Substitutions in a nanobody against the ParE toxin

A tryptophan sits on a strand of the target, in a site it shares with two isoleucines, a pair of neighbouring aspartates and the C-terminal tail. The target is ParE, the toxin of the type II toxin-antitoxin system parDE from Olivibacter, and the binder is a nanobody. Every structure and outcome here comes from computer prediction, with no experiment behind it.

Target sequence: MRSIKLLERAEKELYASAEWYEEQQKGLSGKFVKRISATLNSVKNSPLLFPIRTGDDIRFAPVKVFPFVIIYWFDQPNDTVYVISIFHTSMAPNYPNKG

Starting nanobody: EVQLVESGGGVVQPGGSLRLSCVASRITLSDQSMAWYRQTPGNQRDWLATILQNGWYFYADSVKGRFTVSRDNAKNTVYLQMNSLRPEDTALYYCRDFRNGYWGQGTLVTVSS

Predicted starting complex, target first:
């Protein structure tokens, strides 16, 4: 059975963004989390559907309504999706740990 | 034929360090995203670390902060520096290229007091 796992960075980004939206409007974090969950389910069901955007196998799944993308990697041997980042599309695209 | 050859495994005490190497022939590693995995008997190969073609890297939570992946394009080699080793790190360690799906033969790491 395919699994989906949020790496620590993605988990922290999700909580921080949800908290920020709730500070902007009561109940907005709930709407945000629902959209994130829907996109995660789409990725889990069809991990190869979304296009490769950077590197060999890093894929971006756009989140509806909110200006976010889910950046993930599909570990095909283990049939596991790893969510690397839940990224706000207006931020700088420079991820840490460049070599 | 493409070959990936891991080396650098051995026996080390808990808290020790090892550096694994993965050398490729017939493919250029700088053109590939590469990953490290490990396997214990009777289990599937667990993902540990990935280094992307563009130099980005990320780790499984279980090894983050202890393991470091890097590459040397001039030597066509990817490394896994393993620090603060624990008995549960005992396994056969493999490298894999993403595009073609090739595996190396593995190098054994034993962490034993």
């Amino acid at each position: 059975m395919r699994s989906i796992k949020l790496l620590e960075r993605a988990e922290k980004e999700l909580y921080a963004s949800a908290e920020w939206y709730e500070e902007q409007q009561k109940g907005l974090s709930g709407k945000f989390v629902k959209r994130i969950s829907a996109t995660l389910n789409s990725v889990k069901n069809s991990p190869l559907l979304f296009p490769i955007r950077t590197g060999d196998d890093i894929r971006f799944a756009p989140v509806k309504v909110f200006p976010f993308v889910i950046i993930y990697w599909f570990d095909q041997p283990n049939d596991t999706v790893y969510v690397i980042s839940i990224f706000h599309t207006s931020m700088a695209p420079n991820y840490p740990n460049k070599g | 034929e493409v070959q990936l050859v891991e080396s650098g495994g051995g026996v080390v005490q808990p808290g020790g360090s090892l550096r694994l190497s993965c050398v490729a022939s017939r493919i250029t590693l700088s053109d590939q995203s590469m990953a490290w995995y490990r396997q214990t008997p009777g289990n599937q190969r667990d993902w540990l670390a990935t280094i992307l073609q563009n130099g980005w890297y990320f780790y499984a939570d279980s090894v983050k902060g202890r393991f470091t992946v890097s590459r040397d394009n001039a030597k066509n080699t990817v490394y896994l520096q393993m620090n603060s080793l624990r008995p549960e790190d005992t396994a056969l360690y493999y490298c894999r290229d993403f595009r073609n799906g090739y595996w190396g033969q593995g190098t054994l790491v034993t962490v034993s007091s």

Numbering runs sequentially along each chain, without an antibody scheme. Each step is compared with the parent sequence, the best variant up to that point.

Q: Binder S33, in CDR1, hydrogen-bonds through its backbone to target D56. Does S33→T compromise predicted binding?

A: It doesn't; it strengthens it, and T33 joins the parent sequence. Threonine keeps the backbone bond, adds a side-chain bond to target D56 and rests against target D57. Its methyl group may help orient the hydroxyl in this background.

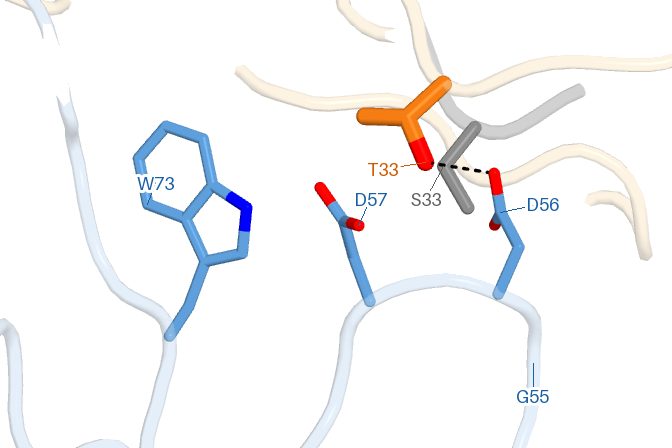
S33→T near target D56 and D57, with the old side chain gray, the new one orange and target residues blue. These views use one predicted model apiece and draw its polar contacts as dashes; the text counts only contacts that most of the models share.

Q: Binder Q32 in CDR1 grazes target D56, and binder L52 in CDR2 lies against target I58. Are Q32→R and L52→N together predicted to help, hurt or be neutral?

A: They help, and both are carried forward. R32 remains peripheral, while N52 settles against target G55. Binder T33 gains a hydrogen bond to target D57, and binder W56 reaches target I58. A polar residue at 52 may suit this acidic stretch, but this step cannot divide the credit.

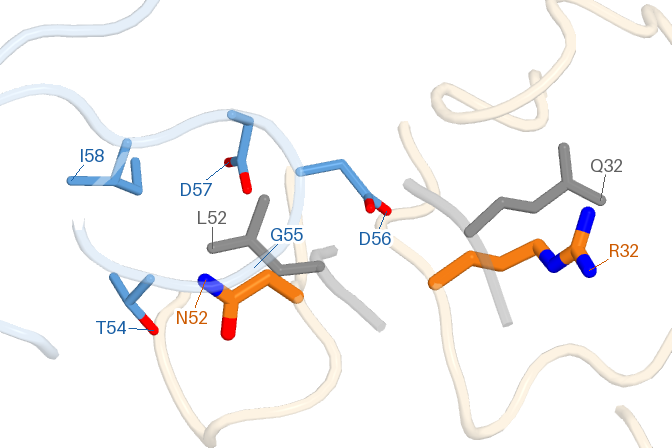
Q32→R and L52→N beside target residues T54 to I58.

Q: Binder F58, in CDR2, covers target I58 and I84. Does F58→N leave predicted binding better or worse?

A: Far worse, and the parent sequence stays. The binder cannot be placed with confidence. A small polar amide is probably a poor replacement for a ring lying over hydrophobic strand residues.

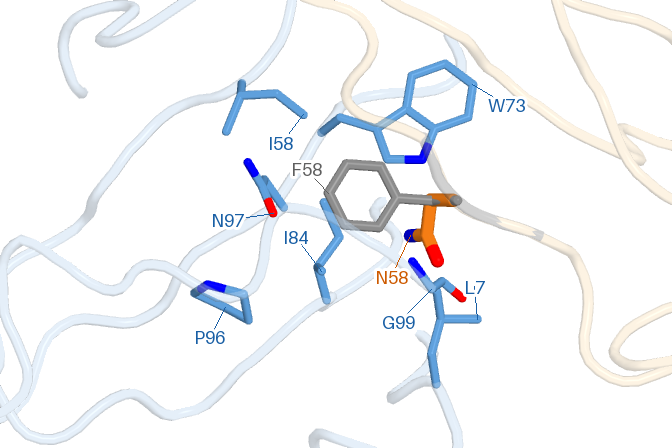
F58→N laid onto the parent's pose, near target I58, W73 and I84.

Q: Binder N52 touches target G55. Binder Y57, also in CDR2, pairs its backbone with target N97 and G99 and leans on target K98. Is the variant with N52→E and Y57→R predicted to bind more strongly?

A: No, it appears to bind far more weakly, with no reliable pose, and is dropped. Glutamate near the target's aspartates and arginine near its lysine could each be repelled, though their effects are not separated.

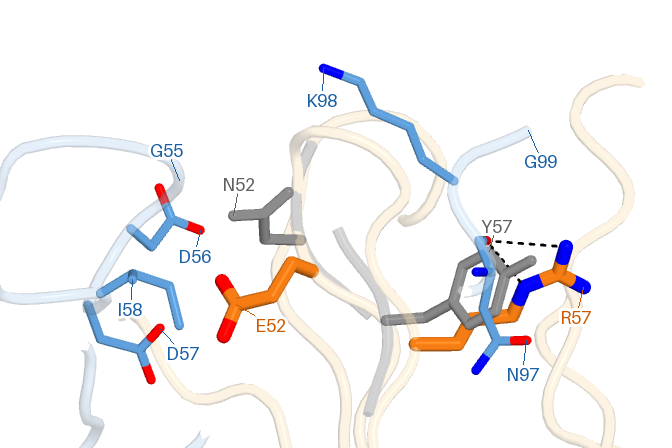
N52→E and Y57→R with target G55, D56, D57 and K98.

Q: Binder Y57 lies along the target's tail, and binder Y59, in CDR2, touches target G99 and shares a backbone hydrogen bond with it. True or false: with Y57→Q and Y59→L, predicted binding falls below the parent's?

A: True, and by a wide margin, so both tyrosines stay. No convincing complex emerges. Glutamine and leucine can form the same backbone bonds, so one or both rings may help hold this segment against the tail.

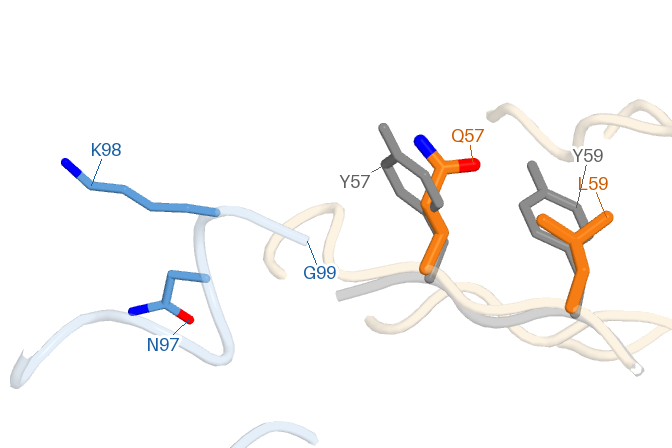
Y57→Q and Y59→L beside target N97, K98 and G99.

Q: In CDR3, binder F98 presses on target D57 and W73, and binder R99 forms a salt bridge with target D56. Do F98→L and R99→W compromise binding?

A: Yes, predicted binding is badly compromised, and the pair is discarded. The binder's placement becomes uncertain. The lost aromatic contact, the lost charge or tryptophan's bulk might be responsible.

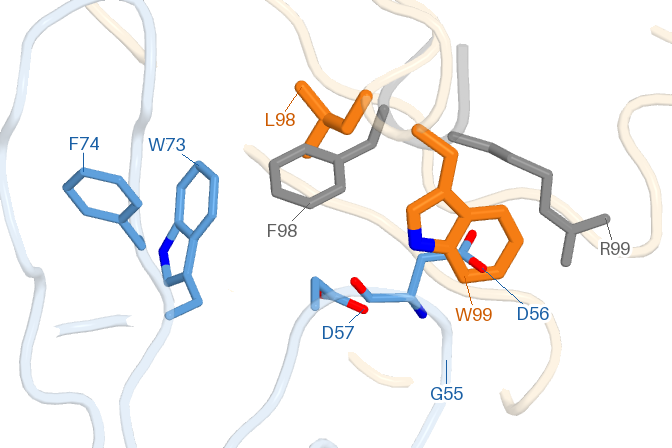
F98→L and R99→W laid onto the parent's pose, near target D56, D57 and W73.

Q: Binder Y57 rests on target K98, between its backbone partners, target N97 and G99. How would you rate Y57→S: helpful, harmful or neutral?

A: Harmful in the prediction, so Y57 remains. Serine keeps no consistent contact with the target, and binder W56 loses touch with target P96. The large side chain seems to steady the backbone pairing and its neighbour's fit.

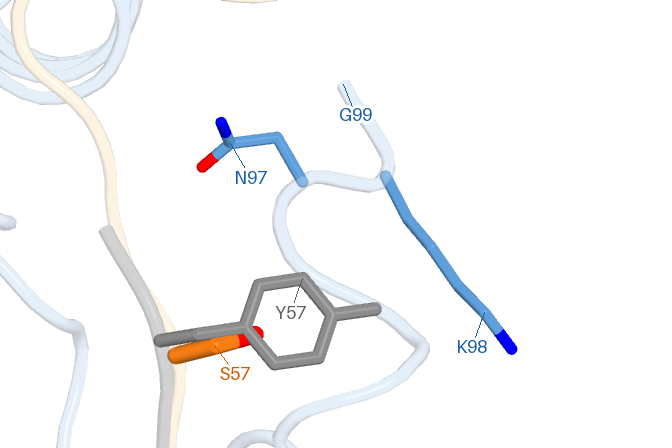
Y57→S beside target N97, K98 and G99.

Q: In CDR3, binder R96 lies against target P77, and binder R99 pairs with the charge of target D56. Do R96→Y and R99→Q leave binding better or worse?

A: Neither; predicted binding looks about equal, and the parent sequence is kept. Y96 still covers target P77, while Q99 only brushes target D56. The salt bridge appears dispensable, unless the tyrosine makes up for it.

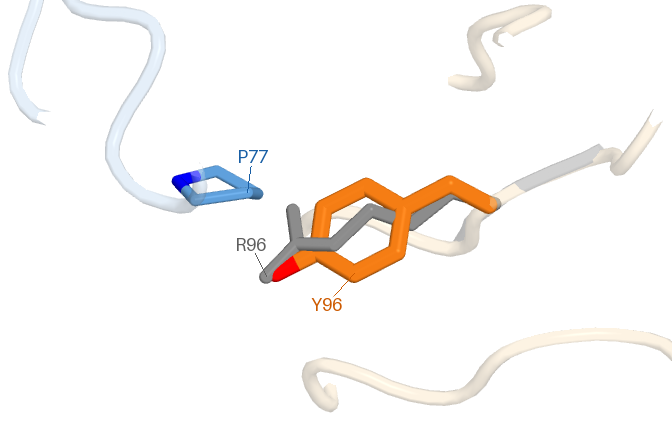
R96→Y against target P77.

Q: Binder T50, in CDR2, makes only glancing contact with target D57 and W73. Is the T50→P variant predicted to bind more strongly?

A: No, it appears much weaker and is set aside, with no dependable pose. There is little direct contact to lose, so the likely cause is structural: proline lacks a backbone NH and may distort the strand leading into the CDR2 loop.

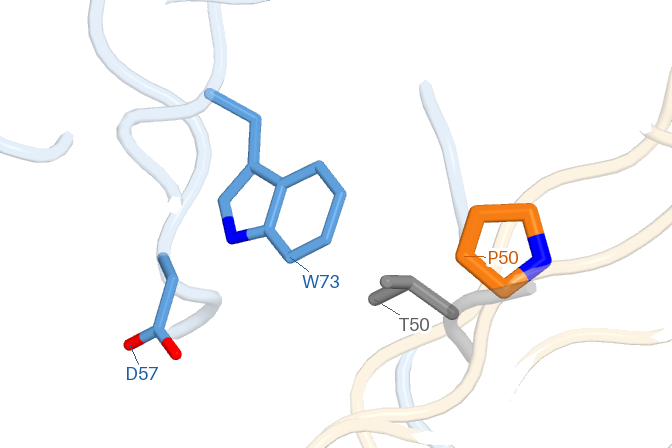
T50→P near target D57 and W73.

Q: Binder W56, in CDR2, nestles among target T54, I58, F60, I71, Y95, P96 and N97, while binder Y57 follows the tail. True or false: with W56→N and Y57→F, the binder is expected to bind less well?

A: True, far less well, and neither is kept. The complex is no longer confidently modelled. Phenylalanine preserves the ring at 57, so losing tryptophan's broad surface is the likelier cause, although it is not tested alone.

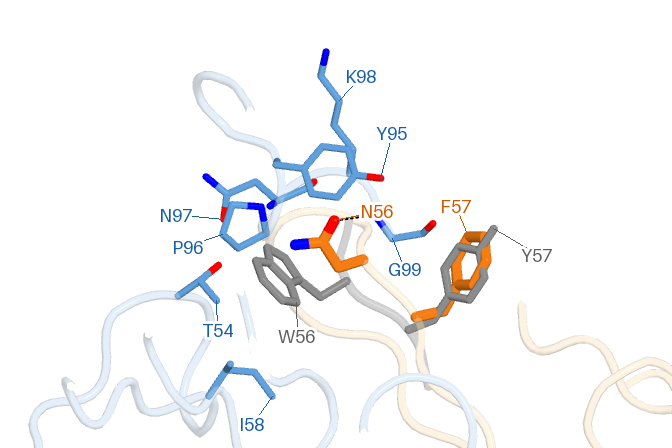
W56→N and Y57→F with target T54, I58 and Y95 to G99.

Q: Binder N52 sits against target G55, just before the two aspartates. Does N52→D compromise binding?

A: Yes, predicted binding drops sharply, and N52 stays. Aspartate only skims target T54, G55 and I58. Binder T33 loses its hold on target D57, as does binder W56 on target P96. Since the shape hardly changes, repulsion from the acidic stretch is a plausible reason.

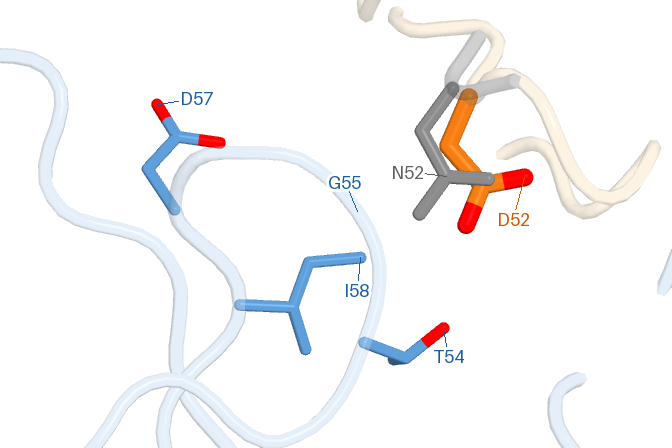
N52→D near target T54, G55, D57 and I58.

Q: The ring of binder F58 lies over target I58 and I84. Does F58→Y help, hurt or make no difference?

A: It helps greatly in the prediction, and Y58 enters the parent sequence. The ring keeps both isoleucines and meets target W73, and the hydroxyl hydrogen-bonds to target D57. Binder N52 now bonds to that aspartate too. Tyrosine probably suits this boundary between hydrophobic and acidic surface because it serves both.

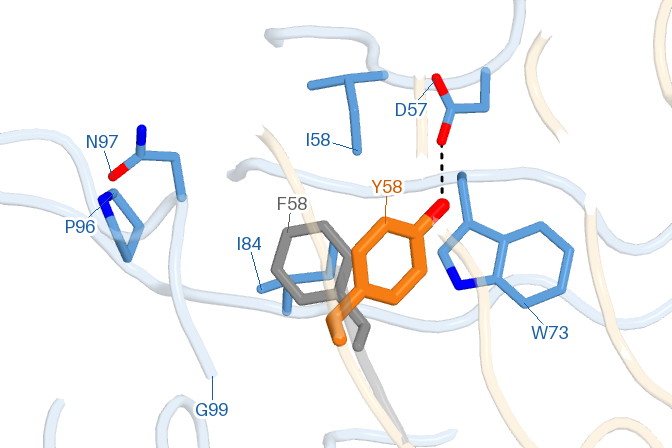
F58→Y with target D57, I58, W73 and I84.

Q: Binder N52 touches target G55 and bonds to target D57, while binder W56 contacts target T54, I58, I71 and the tail. Do N52→L and W56→I leave predicted binding better or worse?

A: Much worse, with no trustworthy pose, so the parent sequence stands. Leucine's side chain cannot hydrogen-bond, and isoleucine covers less surface than tryptophan. Either loss could contribute.

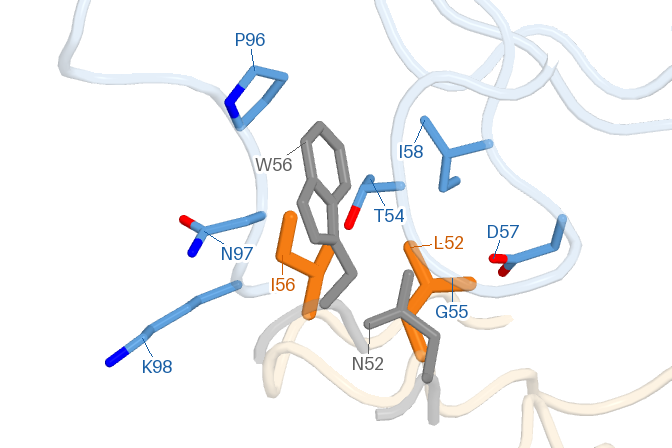
N52→L and W56→I laid onto the parent's pose, near target G55, D57, I58 and P96.

Q: Binder N52 offers its amide to target D57 beside target G55. Is the variant with N52→L alone predicted to bind more strongly?

A: No, it appears to bind far more weakly and is not kept. Leucine contacts target G55 and I58, but the bond to target D57 goes. Binder T33 also leaves that aspartate, and binder W56 leaves target I58. Asparagine seems to support a polar network that hydrophobic contact cannot replace.

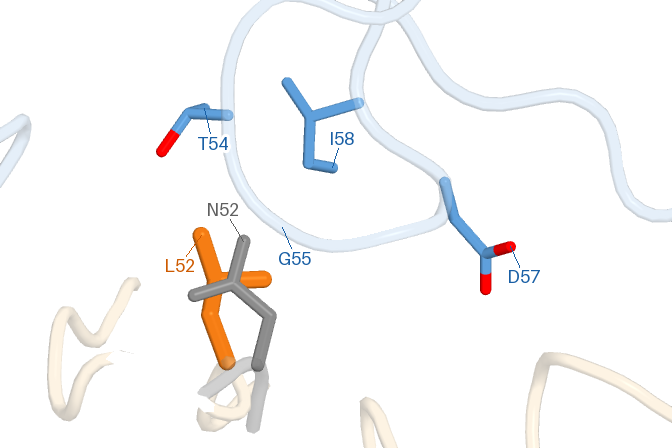
N52→L beside target T54, G55, D57 and I58.

Q: Binder T33 touches and hydrogen-bonds to target D56 and D57. True or false: with T33→S, the binder no longer binds as well as the parent?

A: False; it is predicted to bind about as well, and T33 is retained. Serine makes the same contacts. Threonine's earlier advantage seems to depend on context, perhaps fading once binder N52 and Y58 also hold target D57.

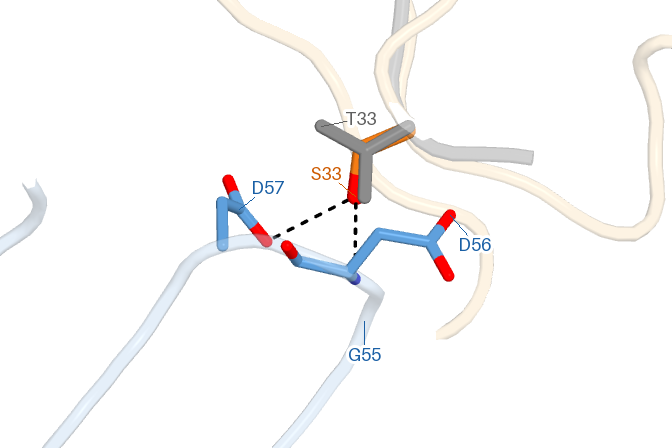
T33→S beside target G55, D56 and D57.

Q: Binder Y58 bonds to target D57 and covers target I58, W73 and I84. Does Y58→L compromise predicted binding?

A: Yes, severely, and Y58 stays. No clear binding arrangement is found. Leucine is hydrophobic but has neither ring nor hydroxyl. Together with the asparagine result, this suggests that the position needs an aromatic side chain.

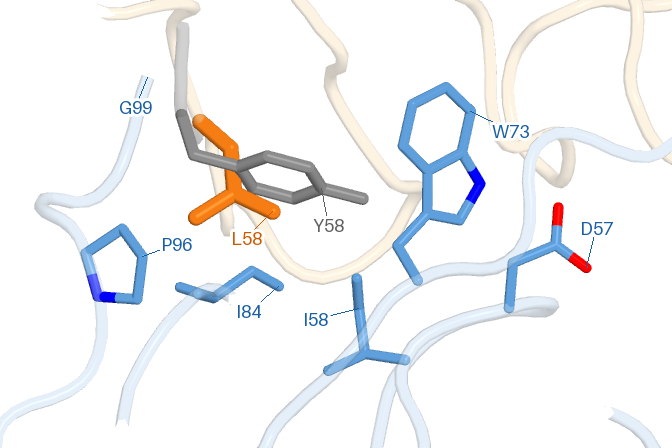
Y58→L with target D57, I58, W73 and I84.

Q: Binder T50 lies just within reach of target D57 and W73. Is T50→S helpful, harmful or neutral?

A: Neutral in the prediction, so the parent sequence is unchanged. Serine grazes target D57. Binder N52 loses its bond to that aspartate and binder Q53 leaves target G55. The contacts do not explain why this costs so little, but it suggests that asparagine's value at 52 goes beyond that bond.

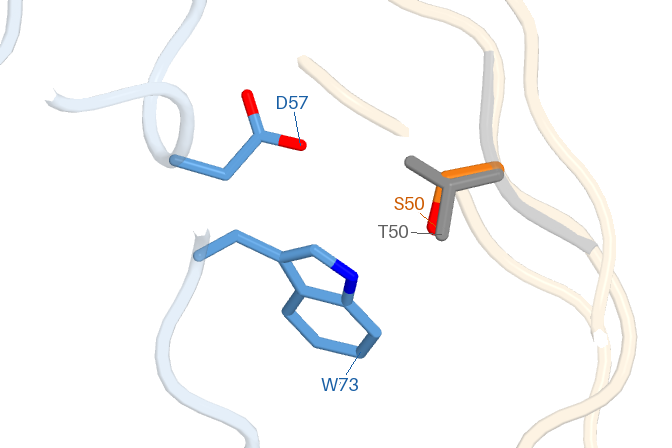
T50→S near target D57 and W73.

The best variant overall carries Q32→R, S33→T, L52→N and F58→Y. It is predicted to bind far better than the start, with a confidently modelled interface.

Final nanobody: EVQLVESGGGVVQPGGSLRLSCVASRITLSDRTMAWYRQTPGNQRDWLATINQNGWYYYADSVKGRFTVSRDNAKNTVYLQMNSLRPEDTALYYCRDFRNGYWGQGTLVTVSS

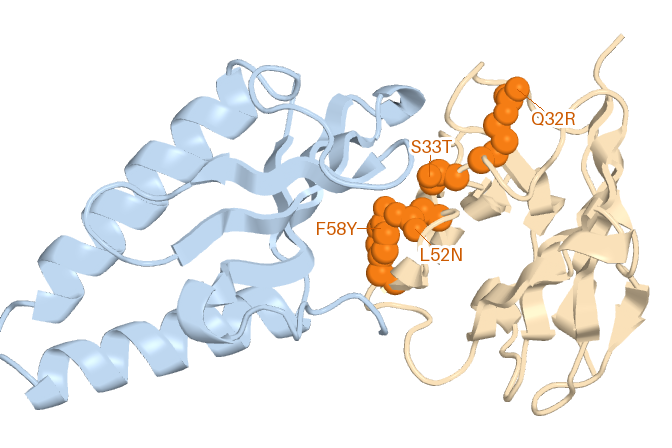
The whole final complex, with the target pale blue, the binder pale orange and side chains that differ from the start as orange spheres.

The predictions favor a binder that presents an aromatic CDR2. Tyrosine does best at 58, covering target I58, W73 and I84 while bonding to target D57. Tyrosine at 57 follows the target's tail, and tryptophan at 56 spans the strands and tail. Binder W56, Y59 and F98 look worth keeping, though each is replaced only alongside another substitution. At the target's acidic D56 and D57, the predictions favor small, neutral hydrogen-bonding groups: asparagine at binder position 52, and threonine or serine at 33.

The binder's framework also makes contacts that go untested, with W47 on target L7, W73 and Y82, Y37 on target D75, and W103 on target P77. There is room for serine at binder position 50, and for tyrosine at 96 together with glutamine at 99. The predictions argue against acidic residues or leucine at 52, proline at 50, serine at 57 and loss of the ring at 58.